The target was a pyridoxamine 5'-phosphate oxidase N-terminal domain-containing protein from a Chloroflexota bacterium.

Its sequence: MGEGRGLVHARLSPKEKRYLDRVRVCRIGTADRRGRPHVAPLCHAFDARSRTAYVATDGRTARNLRRRRTATLECDDYFEDWGRLRGIVAEVRARIVRRGPELDRAVQLLKKKFKQYRDYEFDDAIALRIKRVTSWGL

The starting nanobody, numbered straight along the chain: EVQLVESGGGVVQPGGSLRLSCAASGFENDSPGMAWYRQAAGIERELIASISSSGKAYYVDSVKGRFTISRDNSENTMYLQMNSLRAEDTGLYYCARITFFPFPFDYWGQGTLVTVSS

Predicted complex (target, then binder):
């Protein structure tokens, strides 16, 4: 099984899993039913076993994901030394999680990663299953 | 432009009641989660209650059983019914939109003052 820096691949490497677990802010690209793009930042919590990034979001991002489940997640770090740049781009498939053990787990992961969510009540979460990735500098 | 306007504050005796309102405008078509915070003199704002888009409510222990948060999505208005008021409930009450990513400057109204005194 090949892995490739800069190549699209289906399996997450250990370094990619660690990066997705640690990185604080990513961007998500979504589209409405007519294909009009929207990009927004988000806070996610990663579950490596299921290859899933859980988010809570609303507004246009949530509306787009209810209509078109395919989206792109991008995470990166900027350094002035460009030889140290790093990031990941992931094709994801969205699923709305409204109740049950999966919602409980998603909320637990989100609250563990972001103390600011401690007192939030969540109606749902969005599961972003990672399908294919390209990474660099990890 | 998002605007949040609190109203309904006033002076009340211990044991009394007040109902606060938060009128929201400028939100795109969504009914976001909303929260009430309180700030007493010399203390940082503290969350006291929140309500999700679907109406799930959360309360801090000090107000459970005395305060009820509710919303009317058709009017973009959130309410806080405050019963059995105590002196320690005195403070400036703010409403805020709950956000899942931190955006500055659009999260607070101007506040409405509640004074509980004998």
């Amino acid at each position: 099984m090949g892995e490739g820096r800069g190549l699209v691949h289906a399996r997450l490497s250990p370094k990619e899993k660690r990066y997705l677990d640690r990185v604080r802010v990513c961007r998500i690209g979504t589209a409405d039913r007519r294909g009009r793009p929207h990009v927004a930042p988000l806070c996610h919590a990663f579950d490596a076993r299921s290859r899933t990034a859980y988010v809570a979001t609303d507004g246009r991002t949530a509306r787009n994901l209810r209509r078109r489940r395919t989206a792109t997640l991008e995470c990166d770090d900027y350094f002035e030394d460009w030889g140290r740049l790093r990031g990941i781009v992931a094709e994801v498939r969205a699923r709305i999680v409204r109740r049950g053990p999966e919602l409980d787990r998603a909320v637990q992961l989100l609250k563990k990663k972001f103390k600011q969510y401690r007192d939030y009540e969540f109606d749902d979460a969005i599961a972003l299953r990672i399908k294919r990735v390209t990474s660099w500098g990890l | 432009e998002v605007q949040l306007v609190e109203s309904g504050g006033g002076v009340v005796q211990p044991g009394g009641s007040l109902r606060l309102s938060c009128a929201a405008s400028g939100f795109e078509n969504d009914s976001p989660g909303m929260a009430w915070y309180r700030q007493a003199a010399g203390i940082e704002r503290e969350l006291i209650a929140s309500i999700s888009s679907s109406g799930k409510a959360y309360y801090v222990d000090s107000v459970k059983g005395r305060f009820t948060i509710s919303r009317d999505n058709s009017e973009n208005t959130m309410y806080l019914q405050m019963n059995s008021l105590r002196a320690e409930d005195t403070g400036l009450y703010y409403c805020a939109r709950i956000t899942f990513f931190p955006f500055p400057f659009d999260y607070w109204g101007q506040g409405t003052l509640v004074t509980v005194s004998s």

Every structure and every change in binding here came from a computer prediction, and nothing was measured at the bench.

The first mutant carried P32->Y in the binder's CDR1, where the proline only grazed target D58. It was predicted to associate about as readily as its parent, meaning the best design so far, so the proline stayed. The tyrosine lay against target D58 and G59, and binder S31 gained a backbone hydrogen bond with that glycine. But binder S53 and S54 lost their backbone bonds to target D123, so gains and losses may have cancelled.

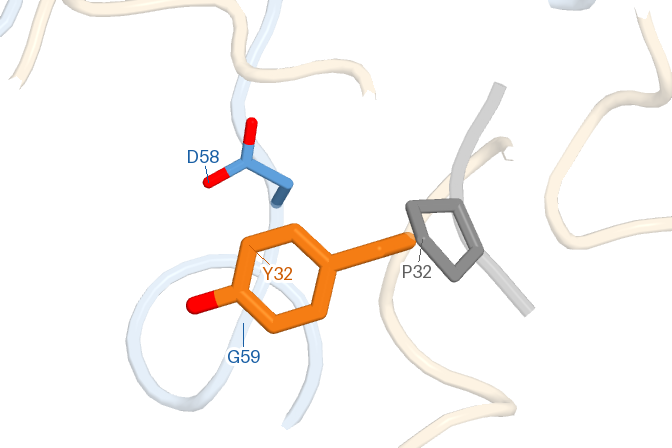
P32->Y beside target D58 and G59, with the old side chain in gray, the new one in orange and target residues in blue. Here and below, any dashes link polar atoms that lie close in one sampled model; some don't hold up in repeat predictions, and the text doesn't count them.

Next came T99->L in CDR3, where the threonine's backbone hydrogen-bonded to target Y120. In terms of predicted binding, this made the binder inferior to the parent. Leucine kept the same bond, so the contacts did not explain the drop.

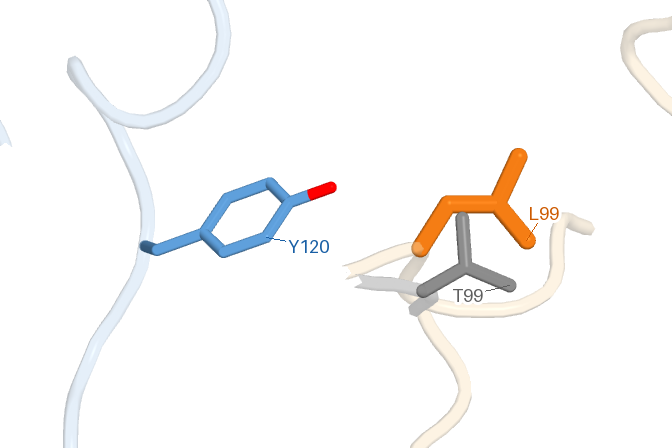
T99->L with target Y120.

One residue back, I98->V shortened a side chain that rested on target Y120. Here the computed consequence was that binding improved, and this mutant became the parent. Valine still rested on Y120, while a few contacts elsewhere disappeared, including the salt bridge from binder D30 to target R63. Perhaps the smaller side chain let the loop settle more comfortably, but the contacts offered no clear reason.

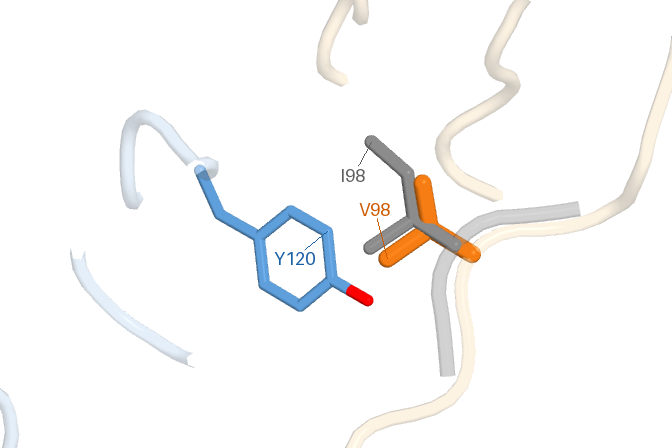
I98->V with target Y120.

The next mutant combined S53->H in CDR2 with F100->L in CDR3. The serine's backbone had bonded to target D123, while the phenylalanine had sat among target A56, T57, D58, Y120 and F122, its backbone bonded to Y117. For this pair, the model expected binding to rise, and both replacements were carried forward. The backbone bonds survived, and leucine touched a smaller patch, target T57, D58 and Y120. It may have fitted that pocket more easily than a rigid ring, but neither replacement was tried alone, so neither could claim the credit.

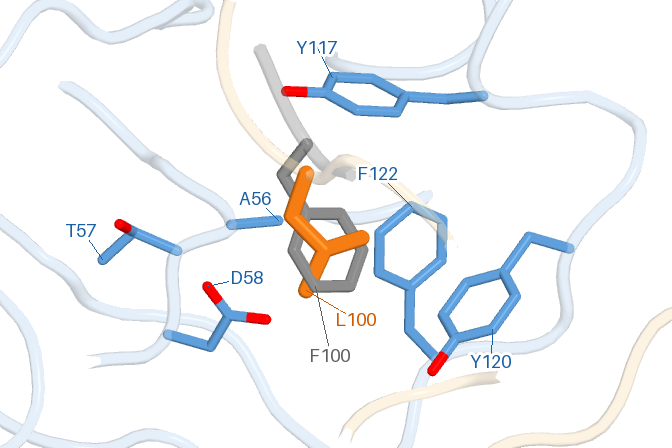
F100->L among target A56, T57, D58, Y117, Y120 and F122.

Further along CDR3 came P102->L. In this parent, the proline covered a largely nonpolar target patch of V25, P41, L42 and C43. With leucine introduced, what we saw was looser predicted binding. It reached V25 and C43 but lost P41 and L42, suggesting that being hydrophobic was not enough and that the compact ring mattered.

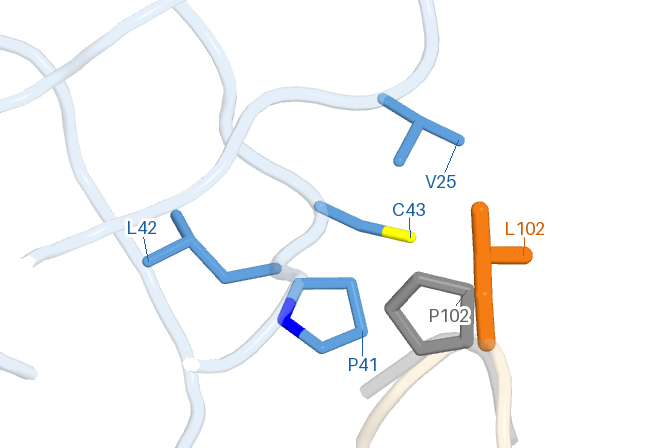
P102->L against target V25, P41, L42 and C43.

Back in CDR1, E28->D shortened a glutamate that by now had no consistent partner on the target. The mutant was modelled as associating about as readily as the parent and was not kept. Aspartate formed a salt bridge with target R63, and binder D30 gained a hydrogen bond to the backbone of target G59. Such polar contacts may barely have repaid the cost of shedding water.

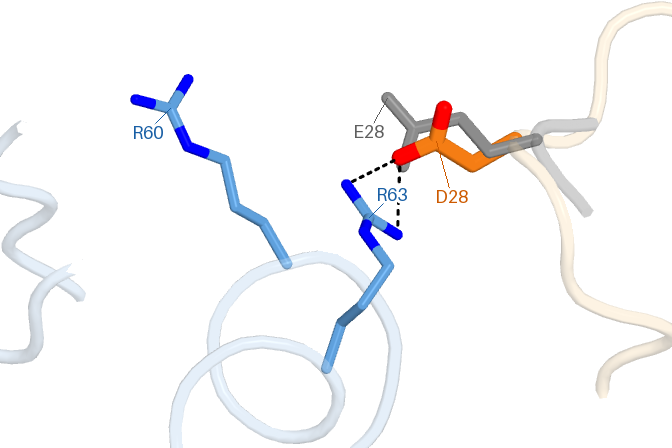
E28->D near target R60 and R63.

Then G33->Q in CDR1 arrived with K56->Q in CDR2. The glycine had just brushed target Y120, and the lysine had hydrogen-bonded to the backbone of target F122. As far as computed binding went, the pair left the binder far inferior to the parent. The nanobody shifted on the target: its Q33 pressed against target Y120 and E121 and bonded to the latter's backbone, while its Q56 scarcely reached target D123. Binder S50, S52 and H53 all lost contacts. The added bulk may have pried CDR2 away, though losing the lysine could also have been responsible.

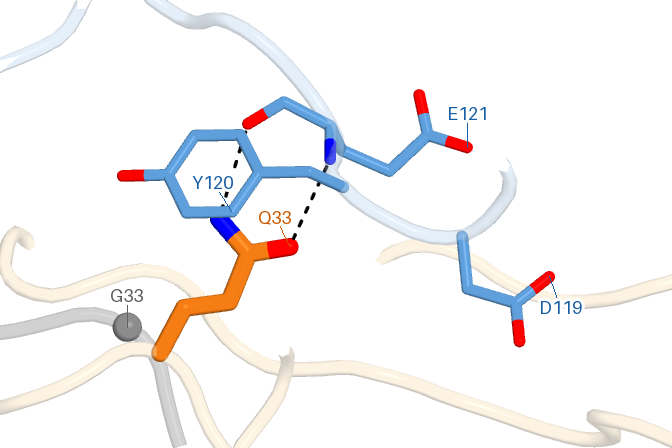
G33->Q beside target D119, Y120 and E121.

With F101->A, CDR3 gave up an aromatic ring that, in this parent, leaned only on target P41. The predicted result was improved binding, and the alanine was carried forward. It made only glancing contact with P41, so no new interaction accounted for the gain. With binder P102 covering the nonpolar patch, the ring may have been more hindrance than help.

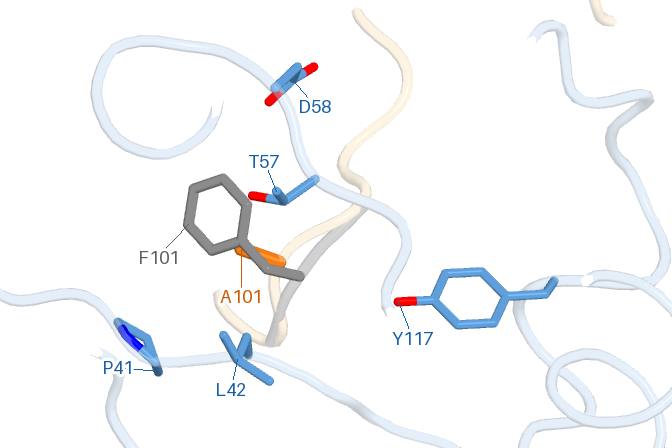
F101->A with target P41, L42, T57, D58 and Y117.

Next door, P102->G removed the proline ring from target V25, P41, L42 and C43. For this replacement, the model expected binding to fall. Glycine retained just a faint touch on C43. It probably cost both nonpolar surface and the stiffness that proline lends a loop.

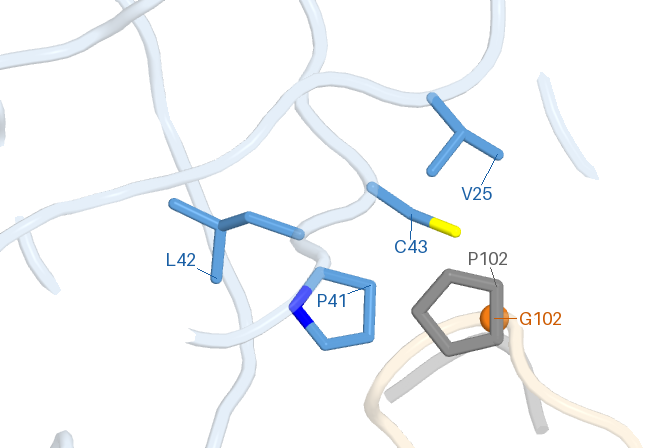
P102->G against target V25, P41, L42 and C43.

In CDR2, S52->H replaced a serine that nestled against target Y120 and hydrogen-bonded to target D123. Once histidine went in, we saw far looser binding in the prediction. The model could no longer place the binder reliably, so there were no new contacts to read. A likely explanation was that the site needed a small hydroxyl group, whose fit and bonding a ring could not reproduce.

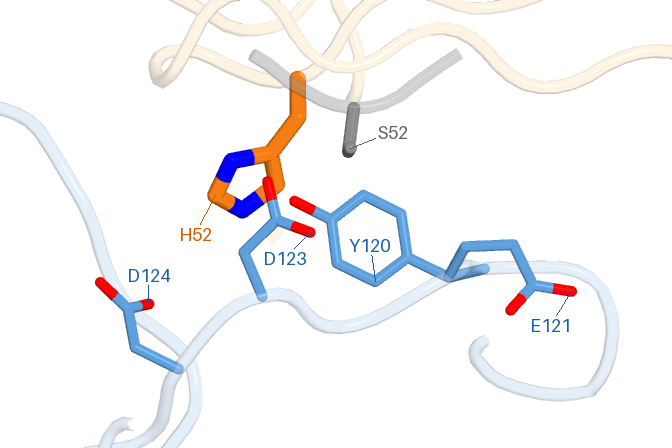
S52->H near target Y120, E121, D123 and D124.

Another mutant paired S52->Y with Y58->R, changing that same serine along with a CDR2 tyrosine that lay against target D119 and hydrogen-bonded to it. It was predicted to associate far less readily than the parent, and no trustworthy arrangement emerged. That agreed with a need for serine at binder position 52, although the arginine's share could not be separated out.

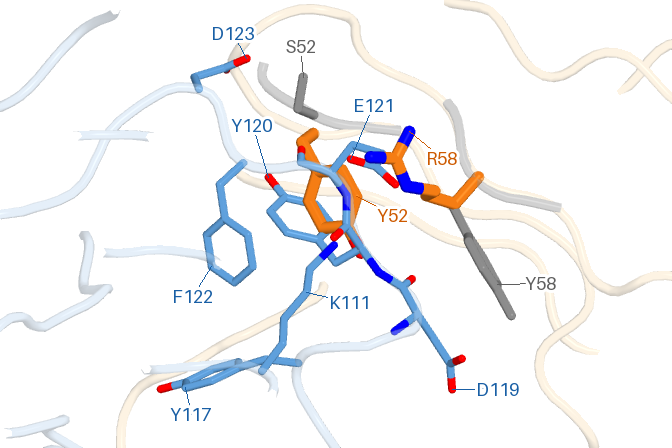
S52->Y and Y58->R, laid onto the parent's pose, with target residues including D119, Y120, E121 and D123.

D30->Y took us back to CDR1 and an aspartate with no lasting target contact in the parent. In terms of modelled binding, it left the binder on par with the parent, and the aspartate stayed. The tyrosine merely skimmed target G59, apparently too far out on the rim to bury much of its ring.

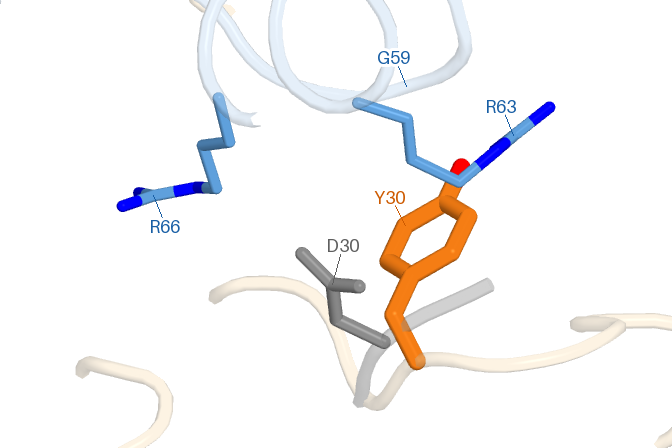
D30->Y near target G59, R63 and R66.

I51->N put a polar side chain in place of a CDR2 isoleucine that hardly met target Y120. The computed consequence was that binding worsened greatly, with no dependable placement on the target. So faint a contact could not explain that. This isoleucine usually points into a nanobody's own core, so asparagine may have undermined the support for CDR2.

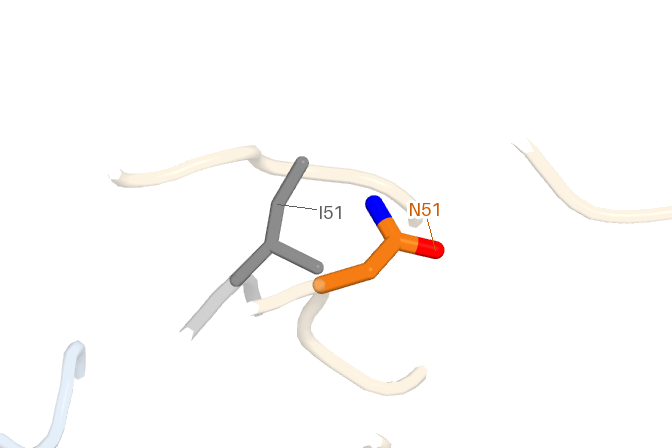
I51->N, with no target residue near enough to be drawn.

L100->Y returned to CDR3, where the leucine by now touched target A56, T57, D58, Y120 and F122 and bonded through its backbone to Y117. For the tyrosine, the model expected binding to fall. It kept the backbone bond, leaned on target Y117 and added a hydrogen bond to the backbone of target E121, but lost T57 and D58. Binder S52 also came off target Y120. The larger, more polar ring seemed to gain its bond at the expense of the surrounding fit.

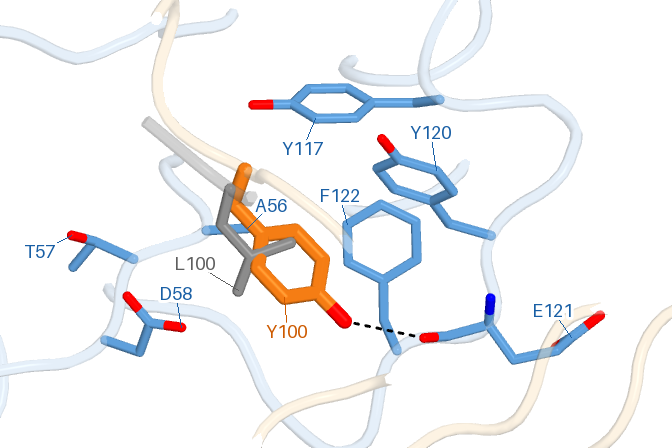
L100->Y among target A56, T57, D58, Y117, Y120, E121 and F122.

A57->K placed a positive charge in CDR2, where alanine lightly brushed target E121. When lysine was introduced, the prediction showed looser binding. It too only brushed E121 and formed no salt bridge, so a nearby opposite charge was no guarantee of pairing. The contacts left the loss itself unexplained.

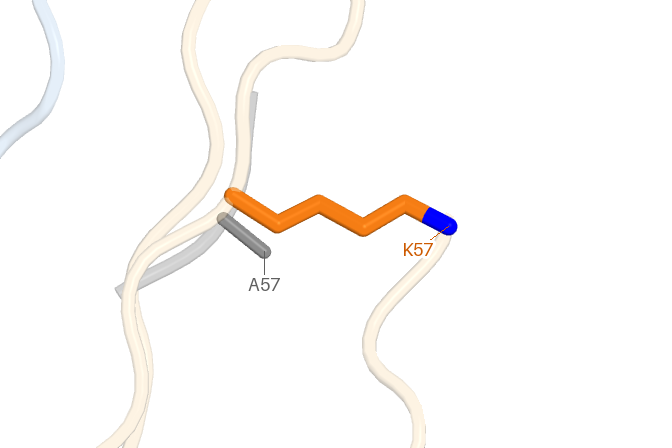
A57->K, with no target residue within drawing range.

P102->Y offered an aromatic ring to the proline's patch of target V25, P41, L42 and C43. This mutant was computed to associate less readily than the parent. Tyrosine covered only V25 and P41, and the salt bridge from binder R97 to target D58 was lost. Leucine, glycine and tyrosine had now all fallen short, pointing to proline's particular shape and backbone constraint.

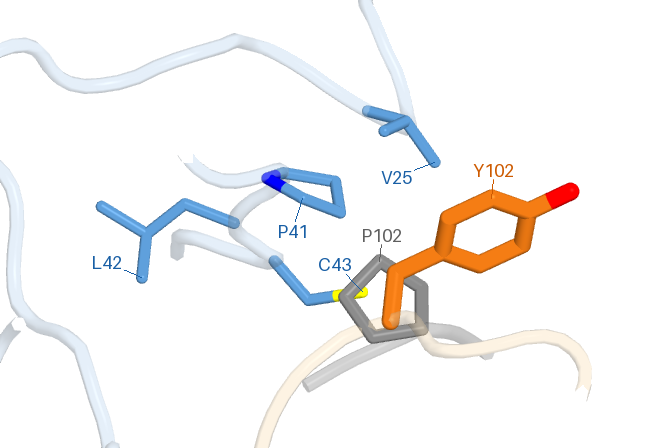
P102->Y against target V25, P41, L42 and C43.

S52->G and H53->F changed neighbors in CDR2. The serine had touched target Y120 and bonded to target D123, which the histidine also held through its backbone. For predicted binding, the pair made the binder far inferior to the parent, and its position on the target became uncertain. Glycine could hardly crowd the site, so loss of the serine hydroxyl was a plausible common thread at position 52, though the phenylalanine may have contributed here.

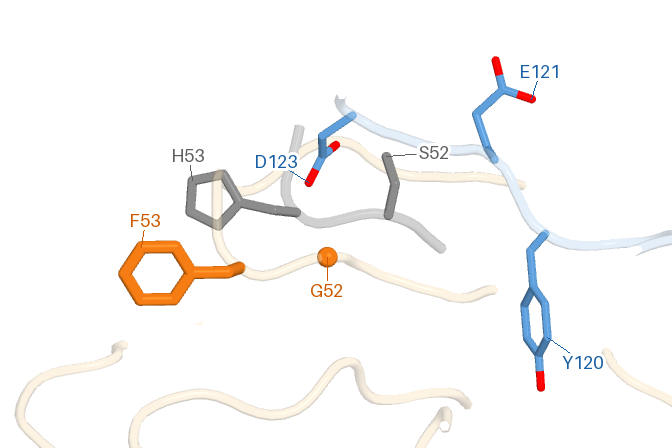
S52->G and H53->F near target Y120, E121 and D123.

S50->V replaced a CDR2 serine that hydrogen-bonded to the backbone of target D119. The modelled consequence was much worse binding, without a credible bound arrangement to inspect. Valine had no hydroxyl to offer, and its branched, nonpolar side chain probably sat poorly against that polar backbone.

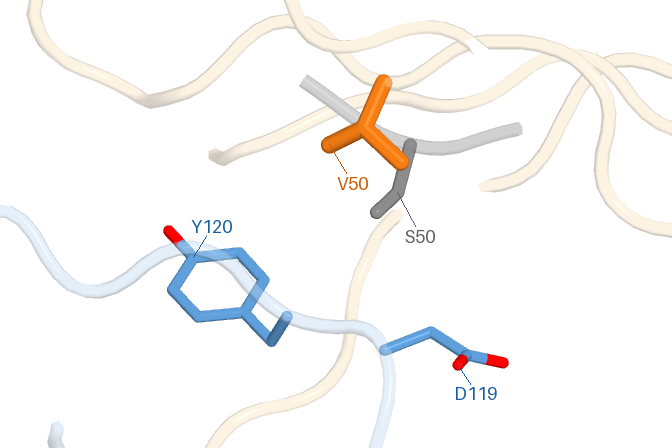
S50->V beside target D119 and Y120.

The best design overall therefore carried I98->V, S53->H, F100->L and F101->A, and it was predicted to bind far better than the starting nanobody, with an interface the model was confident about.

Its sequence: EVQLVESGGGVVQPGGSLRLSCAASGFENDSPGMAWYRQAAGIERELIASISHSGKAYYVDSVKGRFTISRDNSENTMYLQMNSLRAEDTGLYYCARVTLAPFPFDYWGQGTLVTVSS

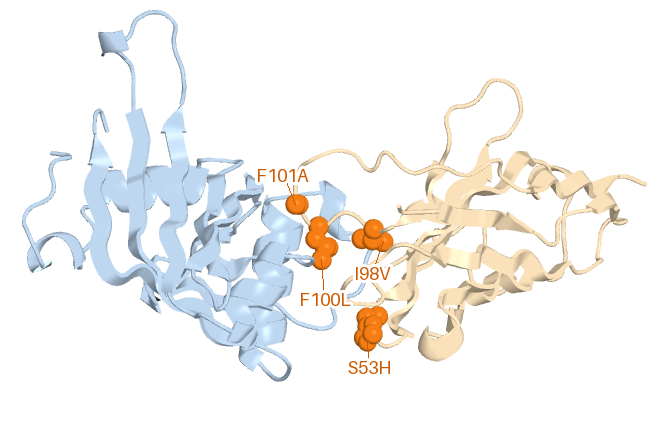
The whole final complex, with the target in pale blue, the binder in pale orange and the side chains changed by I98->V, S53->H, F100->L and F101->A as orange spheres.

So what did this target want from a binder? Along its loop from D119 to D123, the predictions favored a close, polar fit to CDR2. Small hydroxyl side chains suited binder positions 50, 52 and 54, with S50 bonding to the backbone of target D119, and S52 and S54 to target D123. Binder H53 added a backbone bond to that same aspartate, K56 reached the backbone of target F122, and Y58 and framework L47 lay against target D119. Hydrophobic binder I51 probably supported this surface from behind.

In CDR3, the predictions favored compact nonpolar side chains: valine at 98 against target Y120, leucine at 100 between target A56 to D58 and the rings of Y120 and F122, a small alanine at 101, and proline at 102 on target V25, P41, L42 and C43. Flanking these, binder R97 paired with target D58 and binder F103 rested on target P41.

The predictions argued against giving up binder S50 or S52, making I51 polar or replacing P102, and against lysine at 57, leucine at 99 or tyrosine at 100. The replacements at CDR1 positions 28, 30 and 32 made little difference, even when they added contacts. What the model favored was a trimmer CDR3 beside a CDR2 with its hydrogen bonds intact.